Researcher: The target is a DUF3718 domain-containing protein from Alteromonadaceae: QDYYSGISCGGNSLIRTAMLNDAVETGTLMVKKMPKSDLSSPEQDGKTVVAWASENGLTNSPIVAVLNDRI

The starting design is a 94-residue minibinder: NPITLEEAQKALKDFAKNLLKGEAVQEKAKLMSEKKIKEMEDKIKEAVDFGIDIMKEVAKEAKEKGESKAEASKKLRRILAFFQMILVNIAFNQ

Structure prediction before any mutation:
């Protein structure tokens, strides 16, 4: 649980990092393992991962589809 | 050659061990407090544990869907590469 929020890569959360690297299998499974509250909560920059994905042109990512289905 | 679940998990664990005892990390650690070293080691362990769990889920889904060993292996290698990248980032971008 804590490692979901305490681990980052270049300032990006694990889920954002998966989206940026098109790591669909990894990102999908991380979304399934994380608590819904973490997936829907603002991250370090005050944005939810879904909001951040929209602002960064990643709304078509399969990981976003899984996020929307889970939240 | 397809990689198995056990081989992928071992590769990630071995990578973490080799990273931590490698010269680059050891030289950086000389400049770090004991608290910061412990935090780095804890984050690496947590990332390894998470990667191991993700690998288990991929293998489980592959078995349920009847995927070939080659298909499952490709997914395991991508997961391995992703977590290896995370571990390097933990060690060097504190």
């Amino acid at each position: 649980q804590d490692y979901y929020s305490g681990i980052s890569c270049g300032g990006n959360s694990l889920i954002r990092t998966a989206m940026l690297n098109d790591a669909v299998e990894t990102g999908t499974l991380m979304v399934k393992k994380m608590p819904k509250s973490d997936l829907s909560s603002p991250e370090q920059d005050g944005k939810t991962v879904v909001a951040w994905a929209s602002e960064n042109g990643l709304t078509n990512s399969p990981i976003v589809a899984v996020l929307n289905d889970r939240i | 050659n397809p990689i198995t679940l056990e081989e992928a998990q071992k590769a990630l664990k071995d990578f973490a061990k080799n990273l931590l005892k490698g010269e680059a990390v050891q030289e950086k650690a000389k400049l770090m407090s004991e608290k910061k070293i412990k935090e780095m080691e804890d984050k690496i362990k947590e990332a390894v544990d998470f990667g191991i769990d993700i690998m288990k889920e991929v293998a489980k889904e592959a078995k349920e869907k009847g995927e070939s060993k080659a298909e499952a292996s490709k997914k395991l290698r991508r997961i391995l590469a992703f977590f290896q990248m995370i571990l390097v980032n933990i060690a060097f971008n504190q």

Where do they meet?

Modeller: Binder helices 3 and 4 cover a largely hydrophobic patch including target Tyr3, Cys9, Leu14, Leu29 and Met30, bordered by the target's charged Glu25, Lys32 and Lys33. All structures and binding effects here are predictions, not experimental findings.

Researcher: The first trial is Glu46Met, at a helix 3 glutamate resting against target Tyr3. Is my colleague right that its predicted binding is poorer?

Modeller: No, predicted binding is far stronger, and it becomes the incumbent, the best design so far. Methionine keeps target Tyr3 and adds Gly6 and Ile7, while binder Phe50 gains target Lys33 and Met34. A flexible hydrophobic chain probably suits this loop better than a carboxylate.

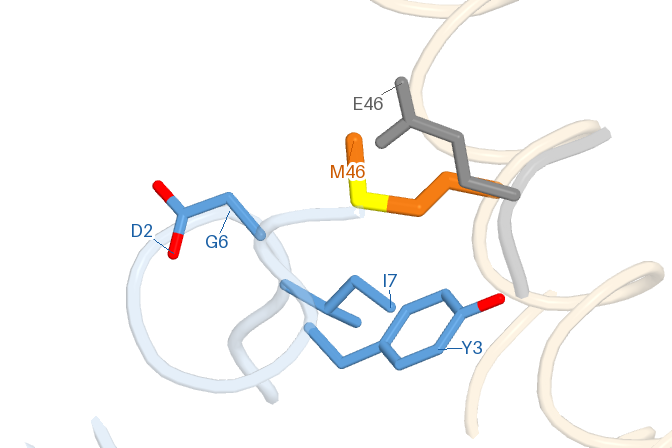
Glu46Met beside target Tyr3, Gly6 and Ile7, with the old side chain gray, the new orange and target residues blue. Each close-up shows one of several predicted models, with close polar atoms joined by dashes; a bond that most other predictions lack is treated as absent in the text.

Researcher: Predict the outcome of Met46Tyr/Asp53Glu/Ile79Val/Phe82Glu. Binder Met46 lies on that loop, Asp53 hydrogen-bonds to target Tyr3, Ile79 grazes target Thr26 and Leu29, and Phe82 covers target Thr17, Ala18, Ala23, Thr26 and Met30.

Modeller: Complex formation is predicted to be strongly disfavoured. The pose shifts, and Glu82 hydrogen-bonds to the target backbone from Val24 to Thr26, leaving Thr17, Ala18 and Met30. Losing that aromatic cover is a plausible cause, though the edits aren't separated.

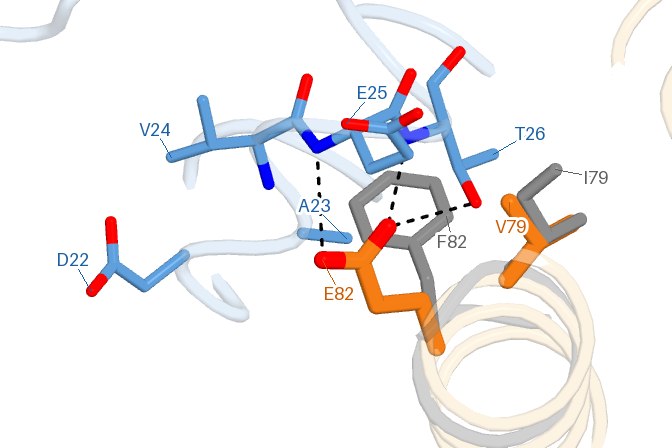
Phe82Glu and Ile79Val near target Ala23 to Thr26, with the old binder laid onto the new pose.

Researcher: Would I regret ordering Glu57Asp? This helix 3 glutamate leans on target Leu29.

Modeller: Not really; predicted binding is about the same, so the incumbent stays. The shorter aspartate forms a salt bridge with target Lys33 instead, perhaps an even trade.

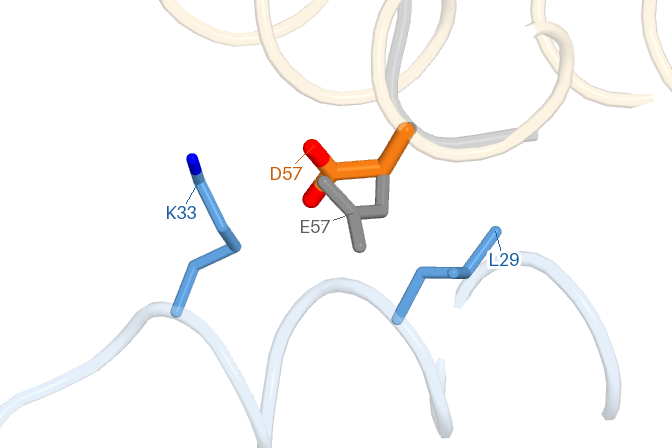
Glu57Asp with target Leu29 and Lys33.

Researcher: My colleague expects weaker predicted binding from Leu31Gly/Asp53Glu/Glu57Asp/Ile90Leu. Binder Leu31, in helix 2, has no lasting contact, Asp53 bonds to target Tyr3, Glu57 meets target Leu29, and Ile90 skims target Ile7 and Ser8. Your opinion?

Modeller: It is predicted to bind more strongly, and all four edits carry forward. Glu53 keeps the hydrogen bond, packs against target Tyr3 and joins Asp57 in pairing with target Lys33. Leu90 rests on target Ile7, while Gly31 stays off the interface. Flanking the lysine with acids may help, but no single edit can take the credit.

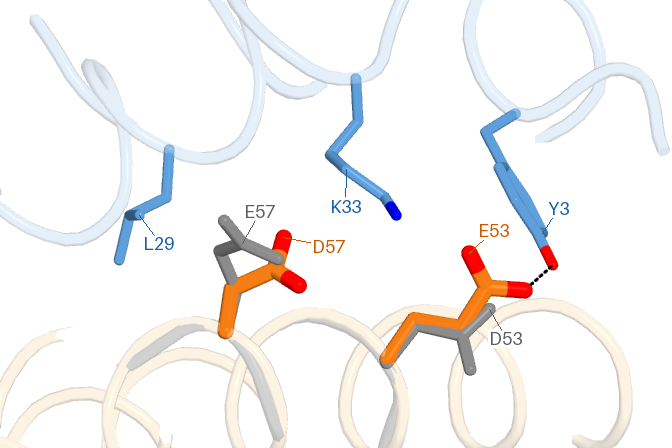
Asp53Glu and Glu57Asp with target Tyr3, Leu29 and Lys33.

Researcher: What does Ala47Arg/Phe50Tyr/Glu53Asp/Ile86Leu do to complex formation? Binder Ala47 brushes target Ile7, and Phe50 spans target Tyr3, Leu14, Met30, Lys33 and Met34. Glu53 holds target Tyr3 and Lys33, and Ile86 meets target Cys9 and Leu14.

Modeller: It is predicted to be heavily disfavoured. Arg47 reaches the backbone of target Ser8 and Leu86 keeps the same partners, but Tyr50 loses target Met30, Lys33 and Met34, and Asp53 lacks the salt bridge. A hydroxyl may be unwelcome among those methionines, though any of the edits could contribute.

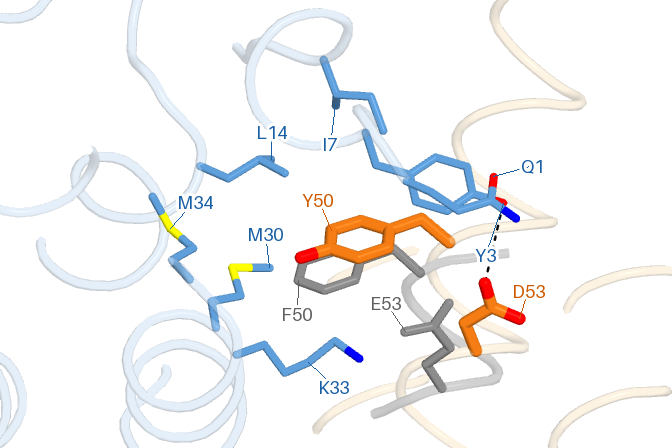
Phe50Tyr and Glu53Asp among target Tyr3, Ile7, Leu14, Met30, Lys33 and Met34.

Researcher: Is Ile79Glu something I'd regret? This helix 4 isoleucine only grazes target Thr26 and Leu29.

Modeller: Probably; predicted binding gets far worse. Glu79 hydrogen-bonds to the backbone of target Glu25 and Thr26, but binder Phe50 loses target Lys33 and Met34, and binder Ile54 loses target Met30. Binder Glu61 also approaches target Glu25. The new bonds seem not to repay the lost packing and crowded negative charge.

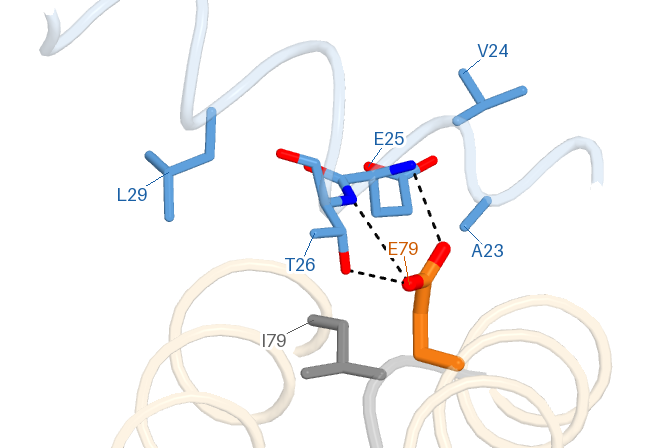
Ile79Glu near target Ala23, Glu25, Thr26 and Leu29.

Researcher: Does Phe83Met weaken predicted binding, as my colleague thinks? The ring, on helix 4, hardly reaches target Thr26 and Met30.

Modeller: Yes, greatly, in the prediction. Met83 has no stable contact, binder Phe50 loses target Lys33, and binder Ile54 loses target Met30. The ring may brace the residues that do the binding.

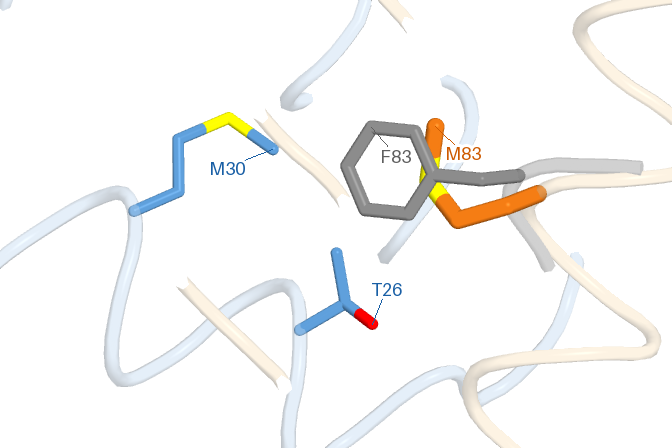
Phe83Met with target Thr26 and Met30.

Researcher: Predict the effect of Asp57Gln, at the aspartate paired with target Lys33.

Modeller: Complex formation is predicted to be disfavoured. Neutral glutamine lies on target Leu29 without the salt bridge, and binder Glu53 loses its hydrogen bond to target Tyr3. That suggests the negative charge helps organize this edge.

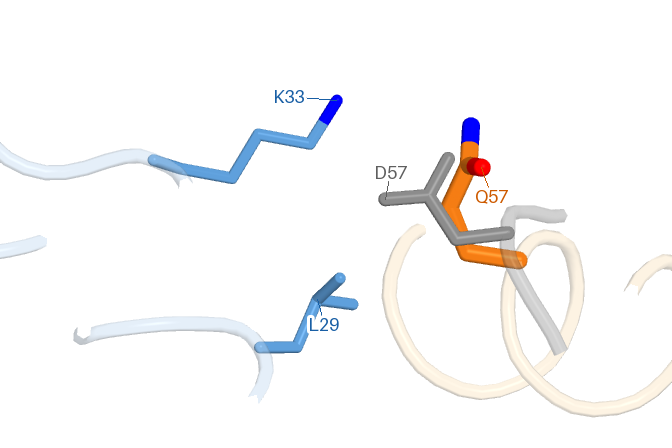
Asp57Gln with target Leu29 and Lys33.

Researcher: Would I regret Val58Gly? This helix 3 valine just brushes target Leu29.

Modeller: No, it improves predicted binding and becomes the incumbent. Gly58 itself contributes little contact. Elsewhere, binder Lys43 bonds to the backbone of target Gly6, Ala47 meets target Ile7 and Glu61 pairs with target Lys32, although Leu90 slips off target Ile7. Removing a branched side chain may let the helix settle, despite glycine's usual cost to helix stability.

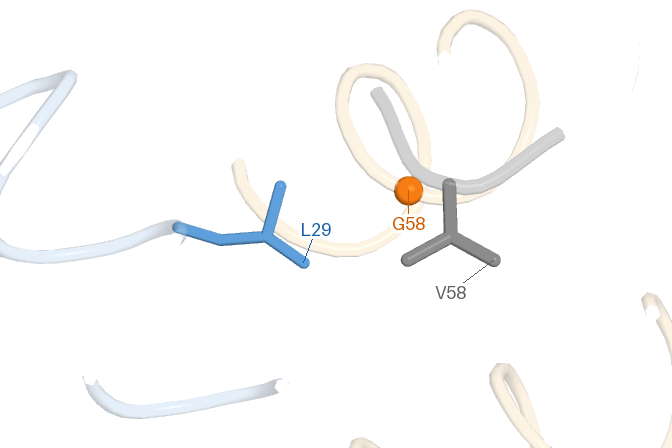
Val58Gly beside target Leu29.

Researcher: Lys43Arg replaces the helix 3 lysine bonded to target Gly6. My colleague thinks its modelled binding is poorer than the incumbent's. Is that so?

Modeller: No, predicted binding is comparable, and lysine stays. Arginine only skims target Gly6, so that hydrogen bond probably matters little.

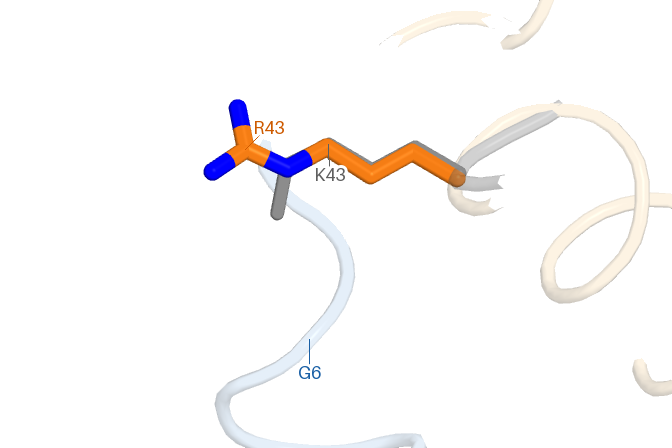
Lys43Arg beside target Gly6.

Researcher: What is predicted for Glu53Leu/Ile54Val/Arg78Gln/Ile86Leu? Binder Glu53 holds target Tyr3 and Lys33, and Ile54 covers target Leu29, Met30 and Lys33. Arg78 pairs with target Glu25, and Ile86 meets target Cys9 and Leu14.

Modeller: Complex formation is predicted to be disfavoured. Leu53 keeps its packing but no polar bonds, Gln78 loses the salt bridge, and Val54 retains only target Leu29. Leu86 adds target Ile7, apparently too little to offset the combined losses.

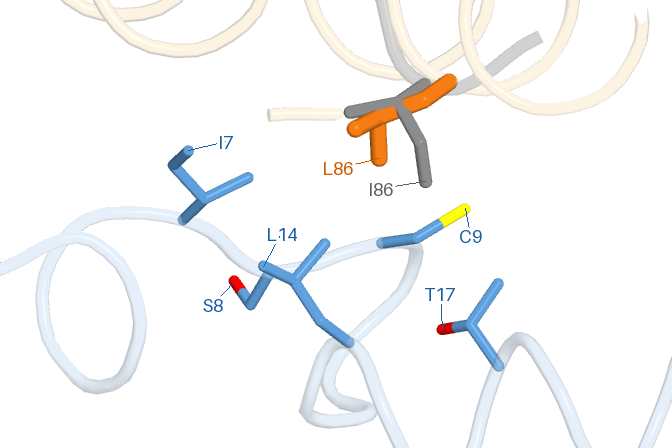
Ile86Leu among target Ile7, Cys9, Leu14 and Thr17.

Researcher: Would ordering Ala47Pro be a mistake? This helix 3 alanine sits against target Ile7.

Modeller: Not really; computed binding is essentially unchanged, and the incumbent stays. Proline keeps that contact, binder Lys75 pairs with target Glu25, and binder Lys43 loses its hydrogen bond. Proline often disrupts helices, and the contacts don't explain why it is tolerated here.

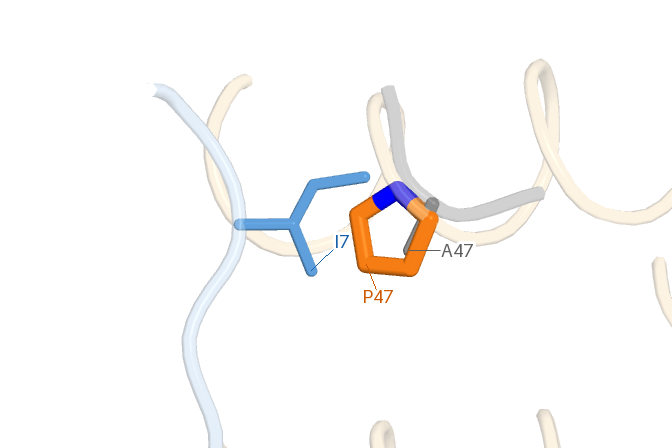
Ala47Pro beside target Ile7.

Researcher: Is my colleague right that Met46Thr/Ile54Gly/Arg78Ile/Phe83Met lowers the predicted affinity? Binder Met46 covers target Tyr3, Gly6 and Ile7, and Ile54 covers target Leu29, Met30 and Lys33. Arg78 pairs with target Glu25, and Phe83 grazes target Thr26 and Met30.

Modeller: Yes, predicted binding is far poorer. The binder cannot be placed reliably, so there are no new contacts to read. Phe83Met is very damaging alone, and shrinking other packing residues while removing a charge probably compounds that.

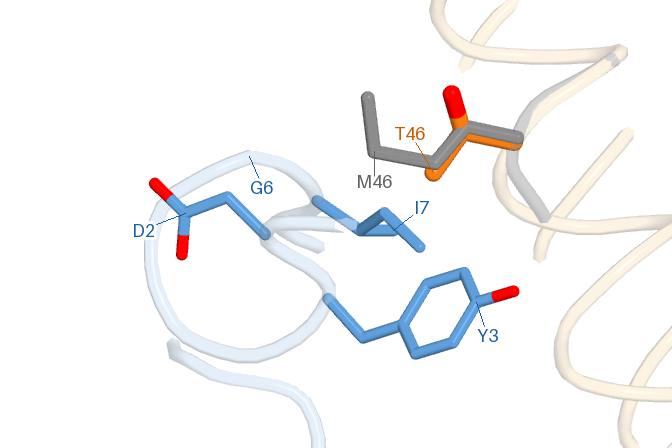
Met46Thr near target Tyr3, Gly6 and Ile7, with the variant laid onto the earlier design's pose.

Researcher: Predict the outcome of Phe50Ile/Asp57Ser/Asn89Leu/Leu90Arg. Binder Phe50 spans the patch around target Leu14 and Met30, and Asp57 pairs with target Lys33. Asn89 meets target Cys9 and bonds to the backbone of target Gly10, while Leu90 skims target Ile7 and Ser8.

Modeller: Complex formation is predicted to be strongly disfavoured, and no dependable arrangement emerges. Removing the ring along with polar anchors on both helices is a likely cause, but their shares are unknown.

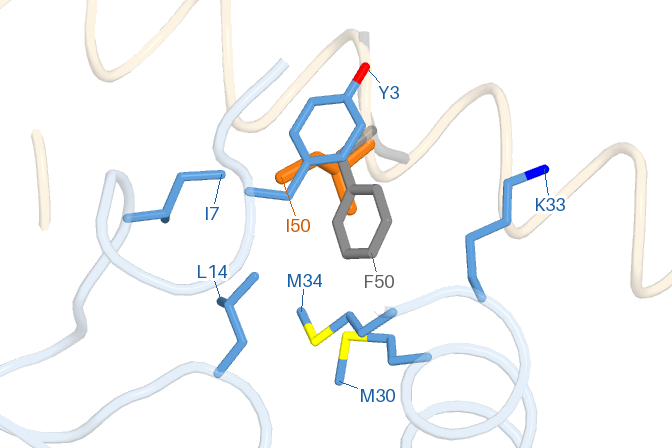
Phe50Ile near target Tyr3, Leu14, Met30 and Met34, with the variant laid onto the earlier design's pose.

Researcher: Would I regret Met46Arg/Glu53Asp/Gly58Ala/Leu90Ile? Binder Met46 covers target Tyr3, Gly6 and Ile7, and Glu53 holds target Tyr3 and Lys33. Gly58 hardly meets target Leu29, and Leu90 skims target Ile7 and Ser8.

Modeller: Probably; predicted binding gets worse. Arg46 bonds to the backbone of target Tyr3 and Ser5 but gives up packing against Gly6 and Ile7. Asp53 loses the salt bridge, while Ala58 and Ile90 stay marginal. Reduced loop packing and the shorter acid are the likelier causes.

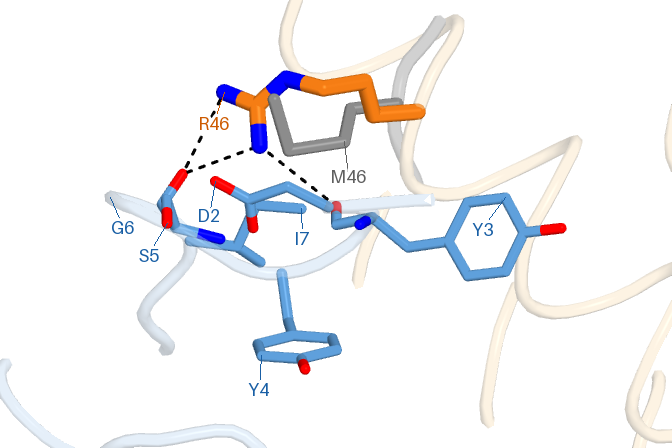
Met46Arg beside the target loop from Asp2 to Ile7.

Researcher: My colleague suspects that Gly58Ala alone, at the glycine near target Leu29, weakens computed binding. Do you agree?

Modeller: No, modelled binding is comparable, and glycine stays. Alanine also just brushes target Leu29, though binder Ile79 loses its packing there. The position seems to accommodate a methyl group more easily than valine's bulk.

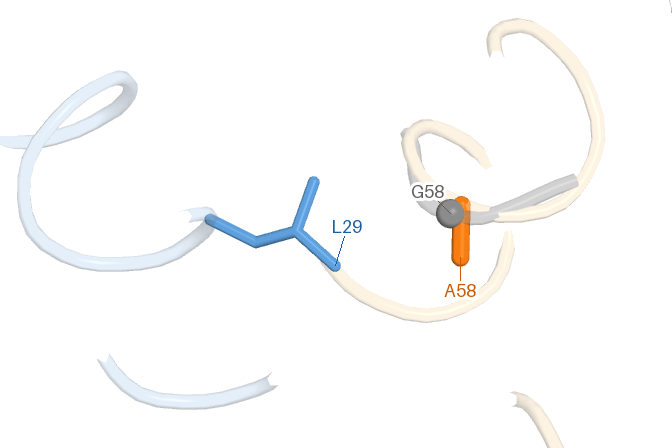
Gly58Ala beside target Leu29.

Researcher: And how does Leu90Ile alone affect the complex? This helix 4 leucine skims target Ile7 and Ser8.

Modeller: It is predicted to leave complex formation about the same, so leucine stays. Isoleucine touches the same residues just as lightly. With Gly58Ala also neutral, the earlier combined loss probably comes from Met46Arg, Glu53Asp or both.

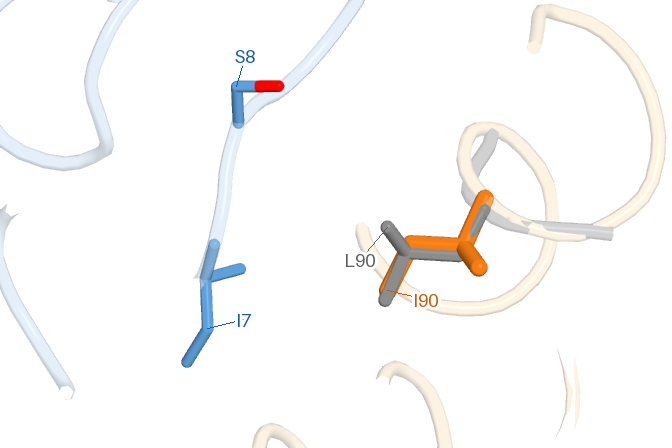
Leu90Ile with target Ile7 and Ser8.

Researcher: Is Phe50Met something I'd regret ordering? The ring contacts target Tyr3, Leu14, Met30, Lys33 and Met34.

Modeller: Probably; predicted binding gets far worse. Methionine keeps only target Leu14 and Met34. Hydrophobicity alone appears insufficient, and the broad ring is probably needed to bridge the target's loop and helices.

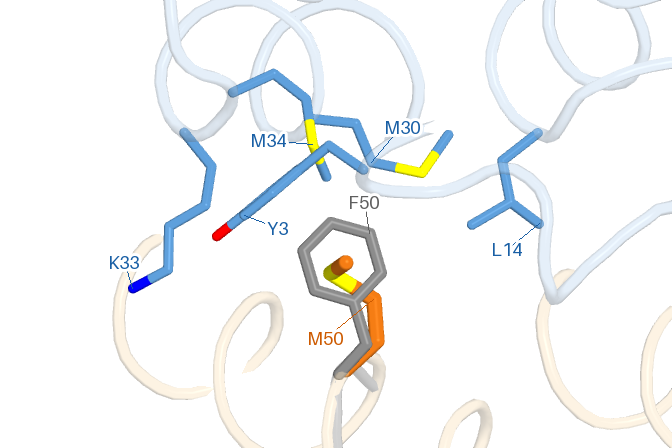
Phe50Met among target Tyr3, Leu14, Met30, Lys33 and Met34.

Researcher: Which design is best overall?

Modeller: The one carrying Leu31Gly/Glu46Met/Asp53Glu/Glu57Asp/Val58Gly/Ile90Leu, predicted to bind far better than the start, with a confidently modelled interface: NPITLEEAQKALKDFAKNLLKGEAVQEKAKGMSEKKIKEMEDKIKMAVDFGIEIMKDGAKEAKEKGESKAEASKKLRRILAFFQMILVNLAFNQ

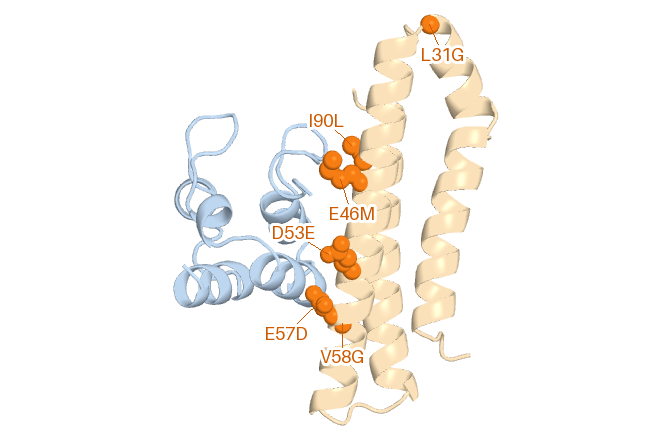
The final complex, with the target pale blue, the binder pale orange and side chains that differ from the start as orange spheres.

Researcher: So what does this target want from a binder?

Modeller: The predictions favour a hydrophobic centre: binder Phe50 spanning the patch, Met46 on the loop around target Ile7, and Phe83 as a likely brace. Binder Ile54, Phe82 and Ile86 extend the packing and Asn89 bonds to the target backbone, although these are only edited in combinations. At the rim, the predictions favour binder Glu53 and Asp57 facing target Lys33, probably Arg78 facing target Glu25, and glycine or alanine at 58. Binder positions 43, 47 and 90 tolerate the single edits tried.

The predictions disfavour replacing the rings at binder positions 50 and 83, neutralizing Asp57, or placing glutamate at 79 near target Glu25. New backbone hydrogen bonds repeatedly fail to rescue variants that give up hydrophobic packing.